# Nanobody mutations at a helical site on a DUF721 domain-containing protein

A surface that mixes hydrophobic and charged side chains poses a chemical problem: a binder must cover the former without stranding the latter away from water. The largely helical site on this target, a DUF721 domain-containing protein from Actinomycetota, placed valines, leucines and aromatic rings beside glutamate, arginine and glutamine.

Target sequence: MTPWQPDPPPDPGPRRLDESLDRLARGIGGPSATALGGVFTRWAEVVGEQVAAHATPLSLASGKLVVSVDHPTWATELRYLQSVVLGRLDEAVGQGVVRSLEVRVRPR

Starting nanobody: DVQLQASGGGSVQAGGSLRLSCVASQNGTIPLLMGWYRQVPGSQRERVALIMGDMPKDAGSVEGRFTISRDNAKNSIYLQMNNLKPEDSAVYYCRAFGSGEYWGQGTQVTVSS

The predicted pose of the binder on its target:
Amino acid sequence: MTPWQPDPPPDPGPRRLDESLDRLARGIGGPSATALGGVFTRWAEVVGEQVAAHATPLSLASGKLVVSVDHPTWATELRYLQSVVLGRLDEAVGQGVVRSLEVRVRPR
Amino acid sequence: DVQLQASGGGSVQAGGSLRLSCVASQNGTIPLLMGWYRQVPGSQRERVALIMGDMPKDAGSVEGRFTISRDNAKNSIYLQMNNLKPEDSAVYYCRAFGSGEYWGQGTQVTVSS
Repeated sequence: MTPWQPDPPPDPGPRRLDESLDRLARGIGGPSATALGGVFTRWAEVVGEQVAAHATPLSLASGKLVVSVDHPTWATELRYLQSVVLGRLDEAVGQGVVRSLEVRVRPR
Repeated sequence: DVQLQASGGGSVQAGGSLRLSCVASQNGTIPLLMGWYRQVPGSQRERVALIMGDMPKDAGSVEGRFTISRDNAKNSIYLQMNNLKPEDSAVYYCRAFGSGEYWGQGTQVTVSS
């Protein structure tokens, strides 16, 4: 479930805000807000639930997805796997929605 | 701790194939993050493939000829090596990532021209 789940009609609440942002994003030529939200809601499907327990998406802007990991070793190896992750994201939420991966290590 | 046993090495003619196996000690799930490395005498170990969960990737230096895979039911990872070249001759090691570095014993691969 996304934090943007809709009500009927698709106007009030986080889902309706999400749909409004989607319309605005299309108007400026960027990916839809639904595609952007799909990156976060389908993350565990993309990388697998066990990997998702160690790697959390934080933000997506201008095609750059920032992911937080809980250990430096995971950061090194997730960066090595960037092309695999991006390919899976292309399949899950659309070509080019995420174009690069930035990995940060959570201190604790 | 994880104990790793690598096997499957041997001698093969150039163009041939080998499949390496690495079995992890069965005391729970195998590590999510594992890889294969190789070393020739006098050189540093070189990564040839990595697998994180079900996301595999081979190194560019192996030019798409090697495939890493995982079988959780057998607590194992594998390295399928195709179209082998003499420069692939090395001792191959499996590695698991955890609270420390865990390496298997090496298995020798020798490719003759």

All structures and outcomes described here were computational predictions, and none was measured experimentally. Residues were numbered sequentially along each chain, without an antibody numbering scheme. Each round compared one binder mutation with the incumbent, the best design so far, beginning with the starting nanobody.

## CDR2 and the neighbouring CDR1 contact

Round 1 changed G to S at position 53, where the CDR2 glycine only grazed target V51. The mutation was predicted to be severely damaging. No reliable binding pose emerged, possibly because the loop needed glycine's small size or backbone freedom.

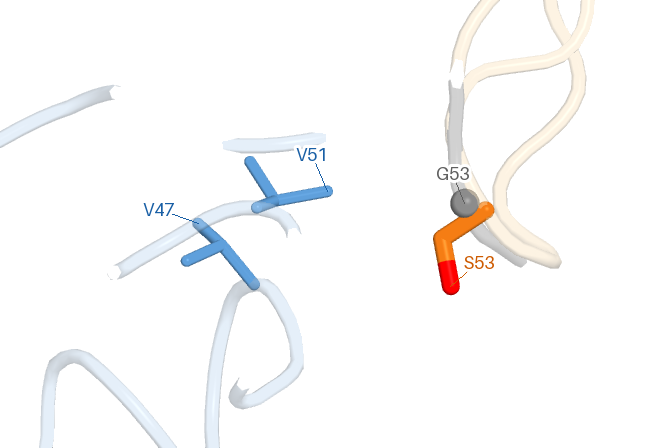
G to S at position 53, overlaid on the earlier pose, with the old residue in gray, the new side chain in orange and target V47 and V51 in blue. Only one of the repeated predictions is pictured each time, with dashes for its possible hydrogen bonds; the text follows the consensus of the predictions, so the two can differ.

Binder D54 formed a salt bridge and a backbone hydrogen bond with target R88. With D to L at position 54 in round 2, predicted binding was much weaker. The variant could not be placed confidently, plausibly because leucine offered the arginine no countercharge.

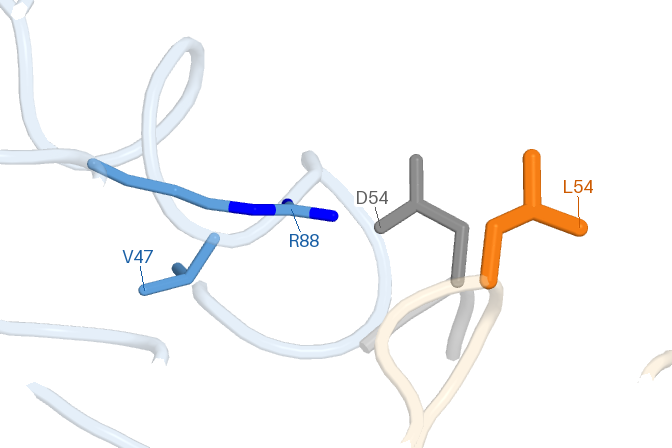
D to L at position 54, overlaid on the earlier pose beside target V47 and R88.

Round 3 tried K to E at position 57, whose lysine lay against target Y80, L81 and V84 and hydrogen-bonded to S83. This was predicted to be highly damaging. The pose became uncertain, and a negative charge may have suited this largely hydrophobic patch poorly.

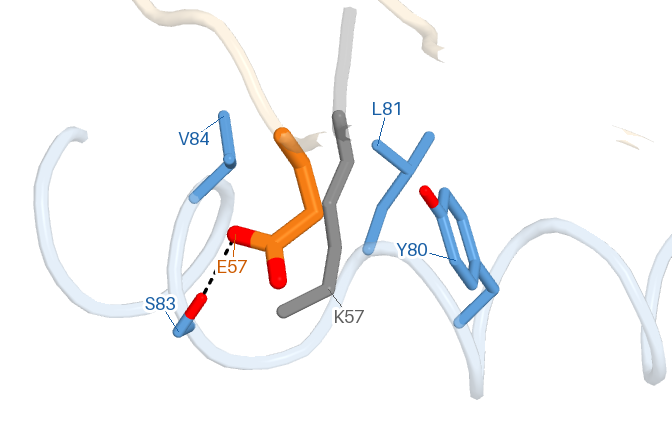
K to E at position 57, with target Y80, L81, S83 and V84.

In CDR1, round 4 changed L to V at position 33, which had rested against target E77. Predicted binding was weaker. The binder shifted, leaving valine just brushing target V47, V51 and L81. Binder L32 traded target Q50 and W74 for V47 and G48, while target E77 lost binder L50 and gained a hydrogen bond from binder Y37. The shorter side chain probably supported the original arrangement less well.

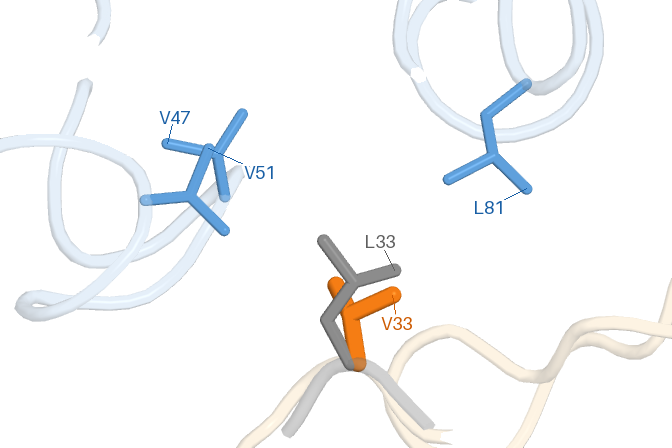
L to V at position 33 near target V47, V51 and L81, with the old binder overlaid on the new pose.

Round 5 returned to the lysine beside target Y80, L81, S83 and V84, with K to W at position 57. Predicted binding was far weaker. No dependable pose was found, perhaps because the rigid indole was too bulky for the space.

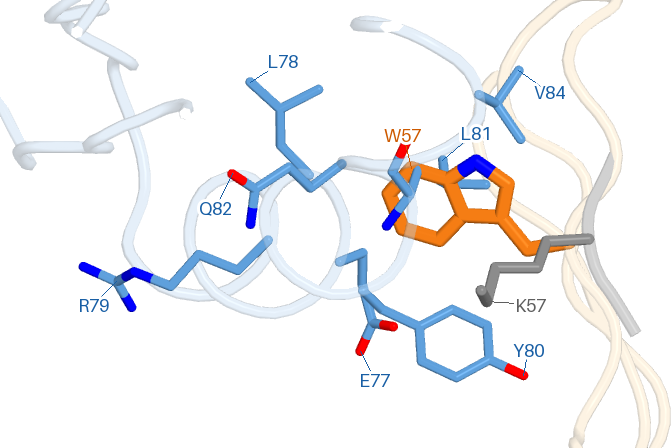
K to W at position 57, overlaid on the earlier pose near target Y80, L81 and V84.

Binder L50 touched target E77, Y80 and L81. Round 6, L to K at position 50, was predicted to be severely damaging and gave no credible complex. The cost of burying a charge may have outweighed any attraction to target E77.

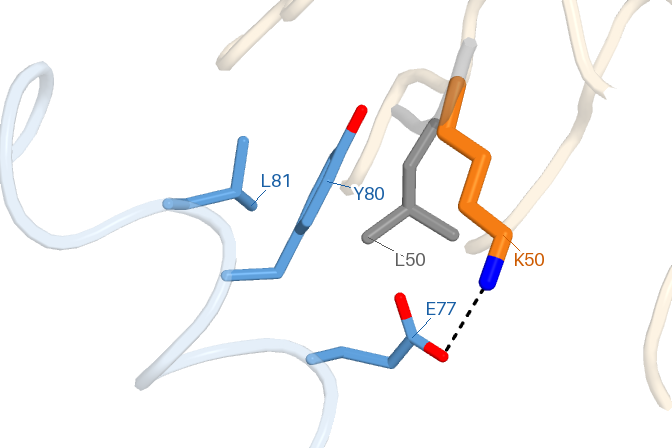
L to K at position 50, with target E77, Y80 and L81.

## The centre of CDR2

Round 7 changed M to Y at position 55, where methionine nestled among target V47, V51, V84, V85 and R88. The mutation was predicted to be damaging. In a shifted pose, tyrosine contacted target V84, G87, R88 and E91, hydrogen-bonding to the last, and binder L32 and L33 changed partners. The new bond apparently did not compensate for leaving most of the valine cluster.

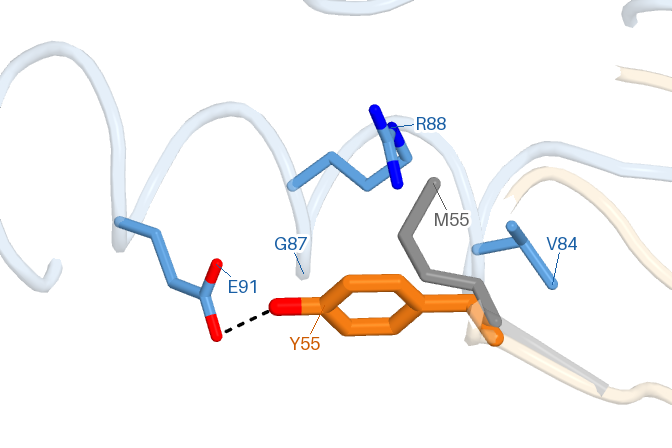
M to Y at position 55 near target V84, G87, R88 and E91, with the old binder overlaid on the new pose.

In round 8, G to Y at position 53 replaced the glycine that skimmed target V51. Predicted binding was much weaker, with no trustworthy pose. Since small serine had fared similarly, the loop may have had trouble accepting any side chain here.

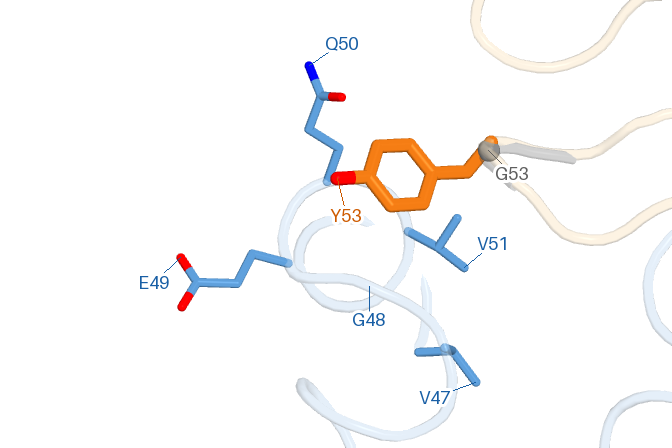
G to Y at position 53, overlaid on the earlier pose beside target V47 through V51.

Round 9 tested M to S at position 55, removing the methionine that met the target's valines and R88. This was predicted to be highly damaging. The binder had no clear placement, and serine was probably too short and polar to cover the valines.

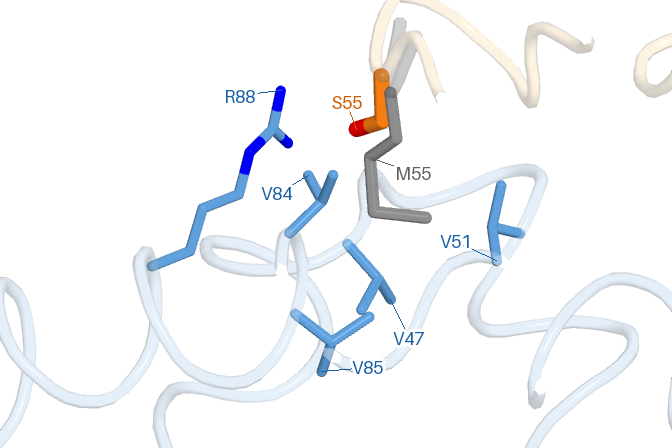
M to S at position 55, overlaid on the earlier pose with target V47, V51, V84, V85 and R88.

Binder M52 lay among target V51, W74, E77, L78 and L81. After M to N at position 52 in round 10, predicted binding was far weaker. No reliable pose remained, suggesting that a short amide could not stand in for methionine in this mostly nonpolar recess.

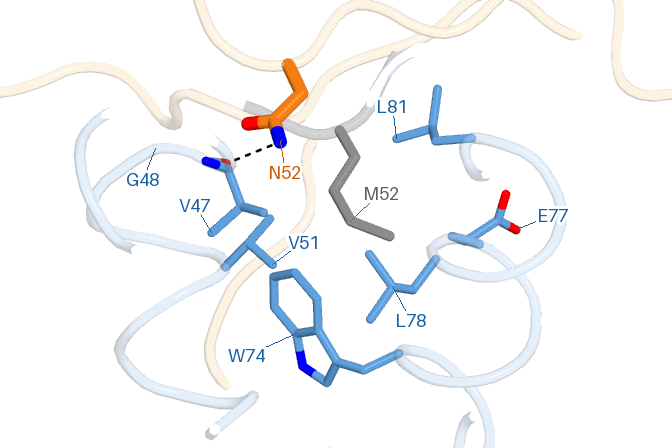
M to N at position 52, with target residues including V51, W74, L78 and L81.

## The rim around target Q50, W74 and Y80

Round 11 introduced L to P at position 33, replacing the leucine against target E77. The mutation was predicted to be damaging. Proline contacted target W74, but binder L32 lost that ring and binder M55 lost target V51. Proline's constrained backbone may have disturbed the nearby packing.

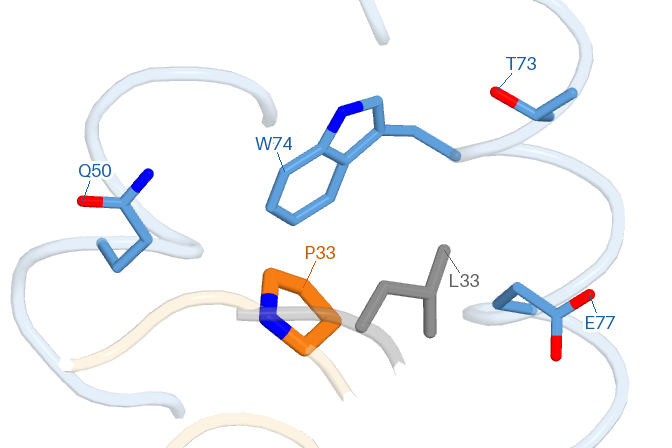
L to P at position 33, with target Q50, T73, W74 and E77.

Round 12 made K to A at position 57, trimming the side chain that reached target Y80, L81, S83 and V84. It was predicted to be tolerated, with essentially no change, and the incumbent was retained. Alanine kept only target Y80, and the pose shifted: binder L32 moved from target Q50 and W74 to V47 and R88, and binder L33 from target E77 to L81. Lysine thus seemed dispensable, implying that glutamate and tryptophan had suffered from what they added.

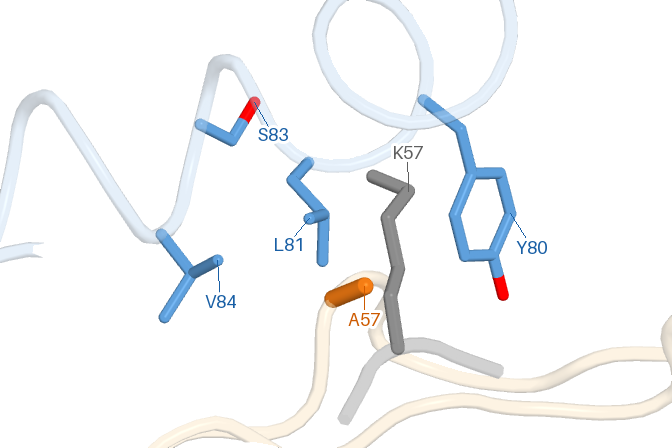
K to A at position 57, with target Y80, L81, S83 and V84.

In CDR3, round 13 changed F to N at position 97, whose ring leaned on target T73 and E77. This was predicted to be advantageous, and the variant became the incumbent. Asparagine only lightly touched target T73 and W74. Binder L33 gained target W74 and binder M55 gained target L81, while binder M52 lost target V51. Removing the ring may have let the other loops settle better, since asparagine's own contacts did not explain the gain.

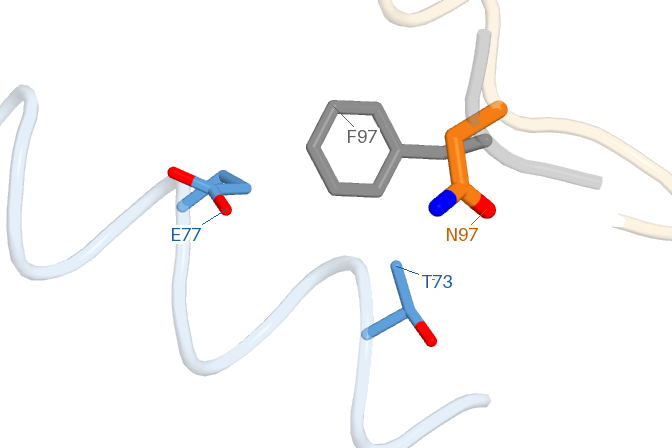
F to N at position 97, with target T73 and E77.

On that background, round 14 added I to N at position 30, where the CDR1 isoleucine scarcely reached target Q50. Predicted binding was stronger, and both mutations were carried forward. The backbones of binder N30 and P31 now hydrogen-bonded to target Q50, and binder N97 settled against target W74, although binder L50 lost target L81. Asparagine probably helped by favoring a loop shape that presented the backbone to the glutamine.

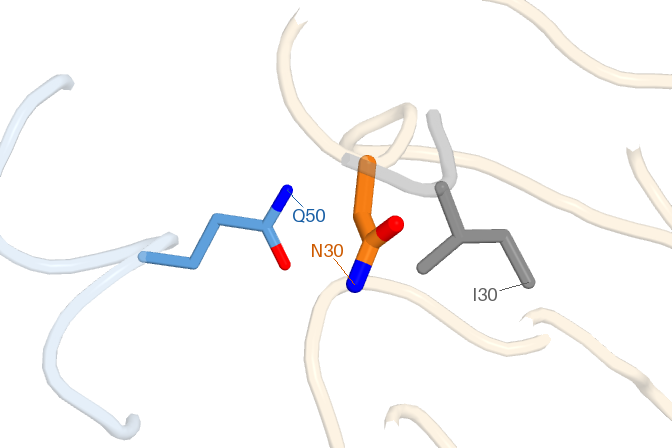
I to N at position 30, with target Q50.

## Side chains facing target W74 and R88

Round 15 tried M to V at position 52, which in the incumbent contacted target W74, E77, L78 and L81. The mutation was predicted to be severely damaging and left the pose unresolved. Together with the earlier asparagine at this position, it suggested that methionine's reach mattered and that hydrophobicity alone was insufficient.

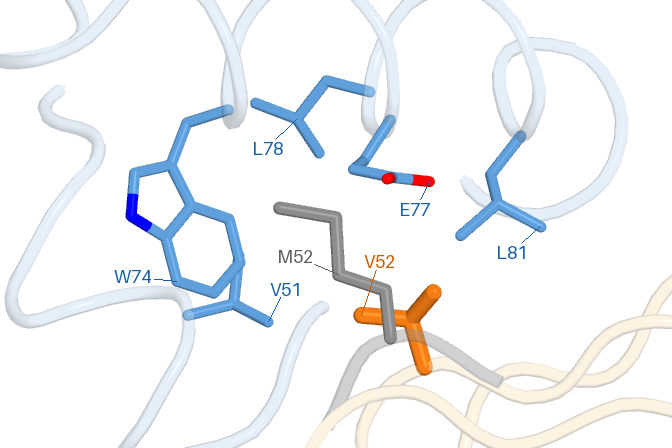
M to V at position 52, with target V51, W74, E77, L78 and L81.

Binder L32 now sat against target Q50, V51, H54 and W74. With L to K at position 32 in round 16, predicted binding was much weaker. No convincing complex formed, plausibly because the enclosed charge lacked an acidic partner.

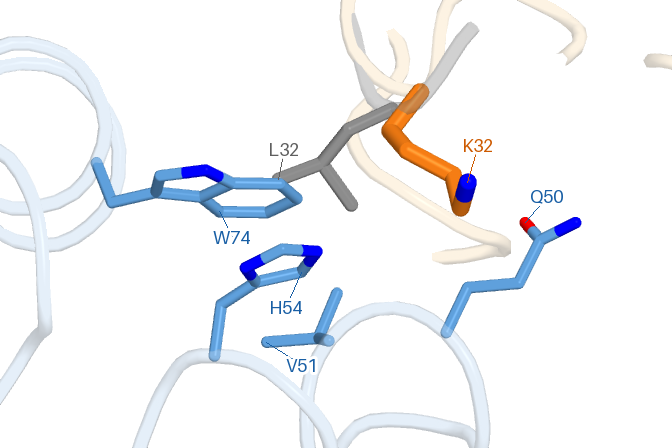
L to K at position 32, with target Q50, V51, H54 and W74.

Round 17 altered the same contacts through L to I at position 32. This was predicted to be highly damaging. Isoleucine retained only target Q50 and W74. Both CDR1 backbone hydrogen bonds to target Q50 disappeared and binder N97 lost target W74, though binder M52 regained target V51. Branching closer to the backbone probably distorted the loop's fit.

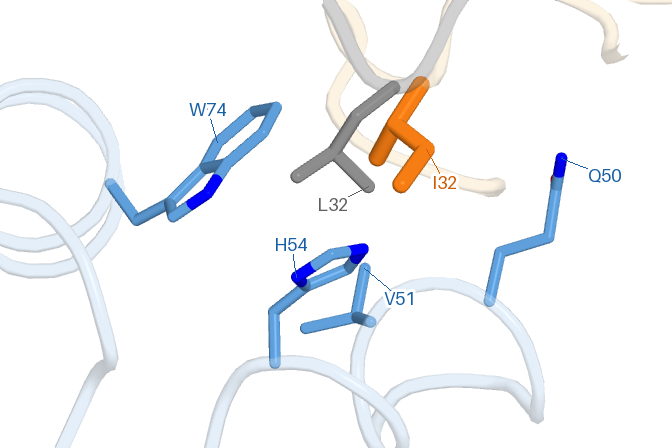
L to I at position 32, with target Q50, V51, H54 and W74.

Round 18 changed D to E at position 54, lengthening the acid paired with target R88. Predicted binding was far weaker, and no pose could be assigned confidently. Because the charge was preserved, aspartate's geometry appeared to matter.

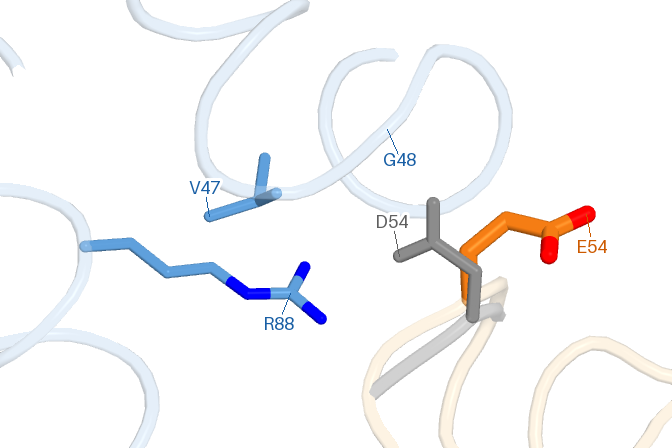
D to E at position 54, with target V47, G48 and R88.

In round 19, D to R at position 54 replaced that same partner of target R88. The mutation was predicted to be severely damaging. It yielded no reliable pose, consistent with repulsion between the arginines and the loss of aspartate's compact shape.

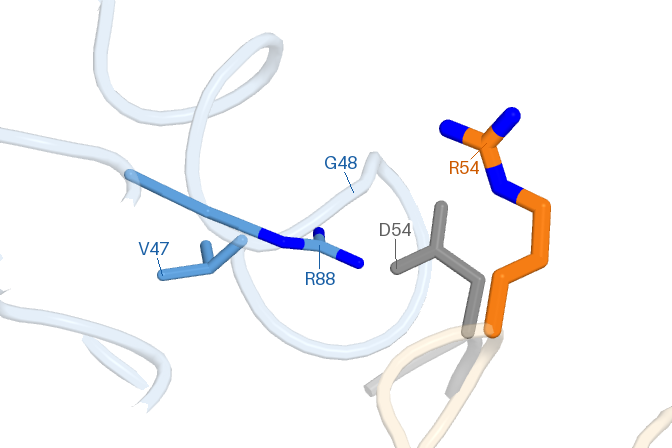
D to R at position 54, overlaid on the earlier pose near target V47, G48 and R88.

## The whole interface

The best design combined F to N at position 97 with I to N at position 30. Its predicted binding was much stronger than that of the starting nanobody, and its interface was modelled with confidence.

Final sequence: DVQLQASGGGSVQAGGSLRLSCVASQNGTNPLLMGWYRQVPGSQRERVALIMGDMPKDAGSVEGRFTISRDNAKNSIYLQMNNLKPEDSAVYYCRANGSGEYWGQGTQVTVSS

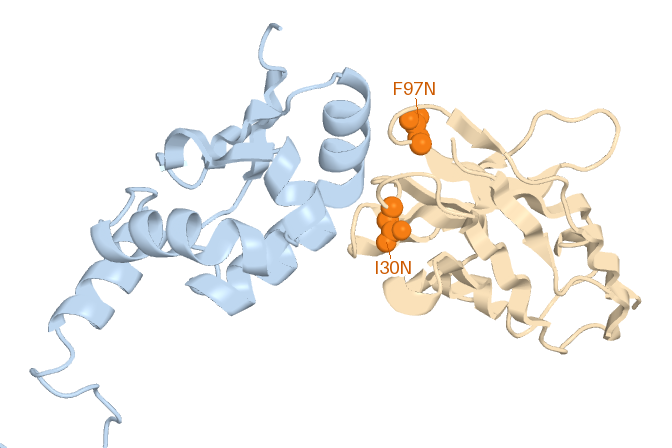
The final complex, with the target in pale blue, the binder in pale orange and the mutated side chains at positions 30 and 97 as orange spheres.

The predictions favored a closely fitted hydrophobic centre. It called for long, flexible methionines at binder positions 52 and 55, the first against target W74, L78 and L81 and the second among the target's valines. Leucines were preferred around them, at binder position 32 by target V51 and W74, and at 33 and 50 alongside target E77.

Polar contacts bordered this centre. Binder D54 paired with target R88, the backbone of binder N30 and P31 bonded to target Q50, and the binder's framework R47, which was never mutated, formed a salt bridge with target E77. Glycine was favored at binder position 53 and asparagine over phenylalanine at 97, while 57 accepted lysine or alanine.

The predictions argued against lysine at binder positions 32 and 50, glutamate or tryptophan at 57, valine or proline at 33, tyrosine at 55, and shortening either methionine. Even isoleucine at 32 and glutamate at 54 were strongly disfavored, suggesting that this site selected for side-chain shape as well as chemical class.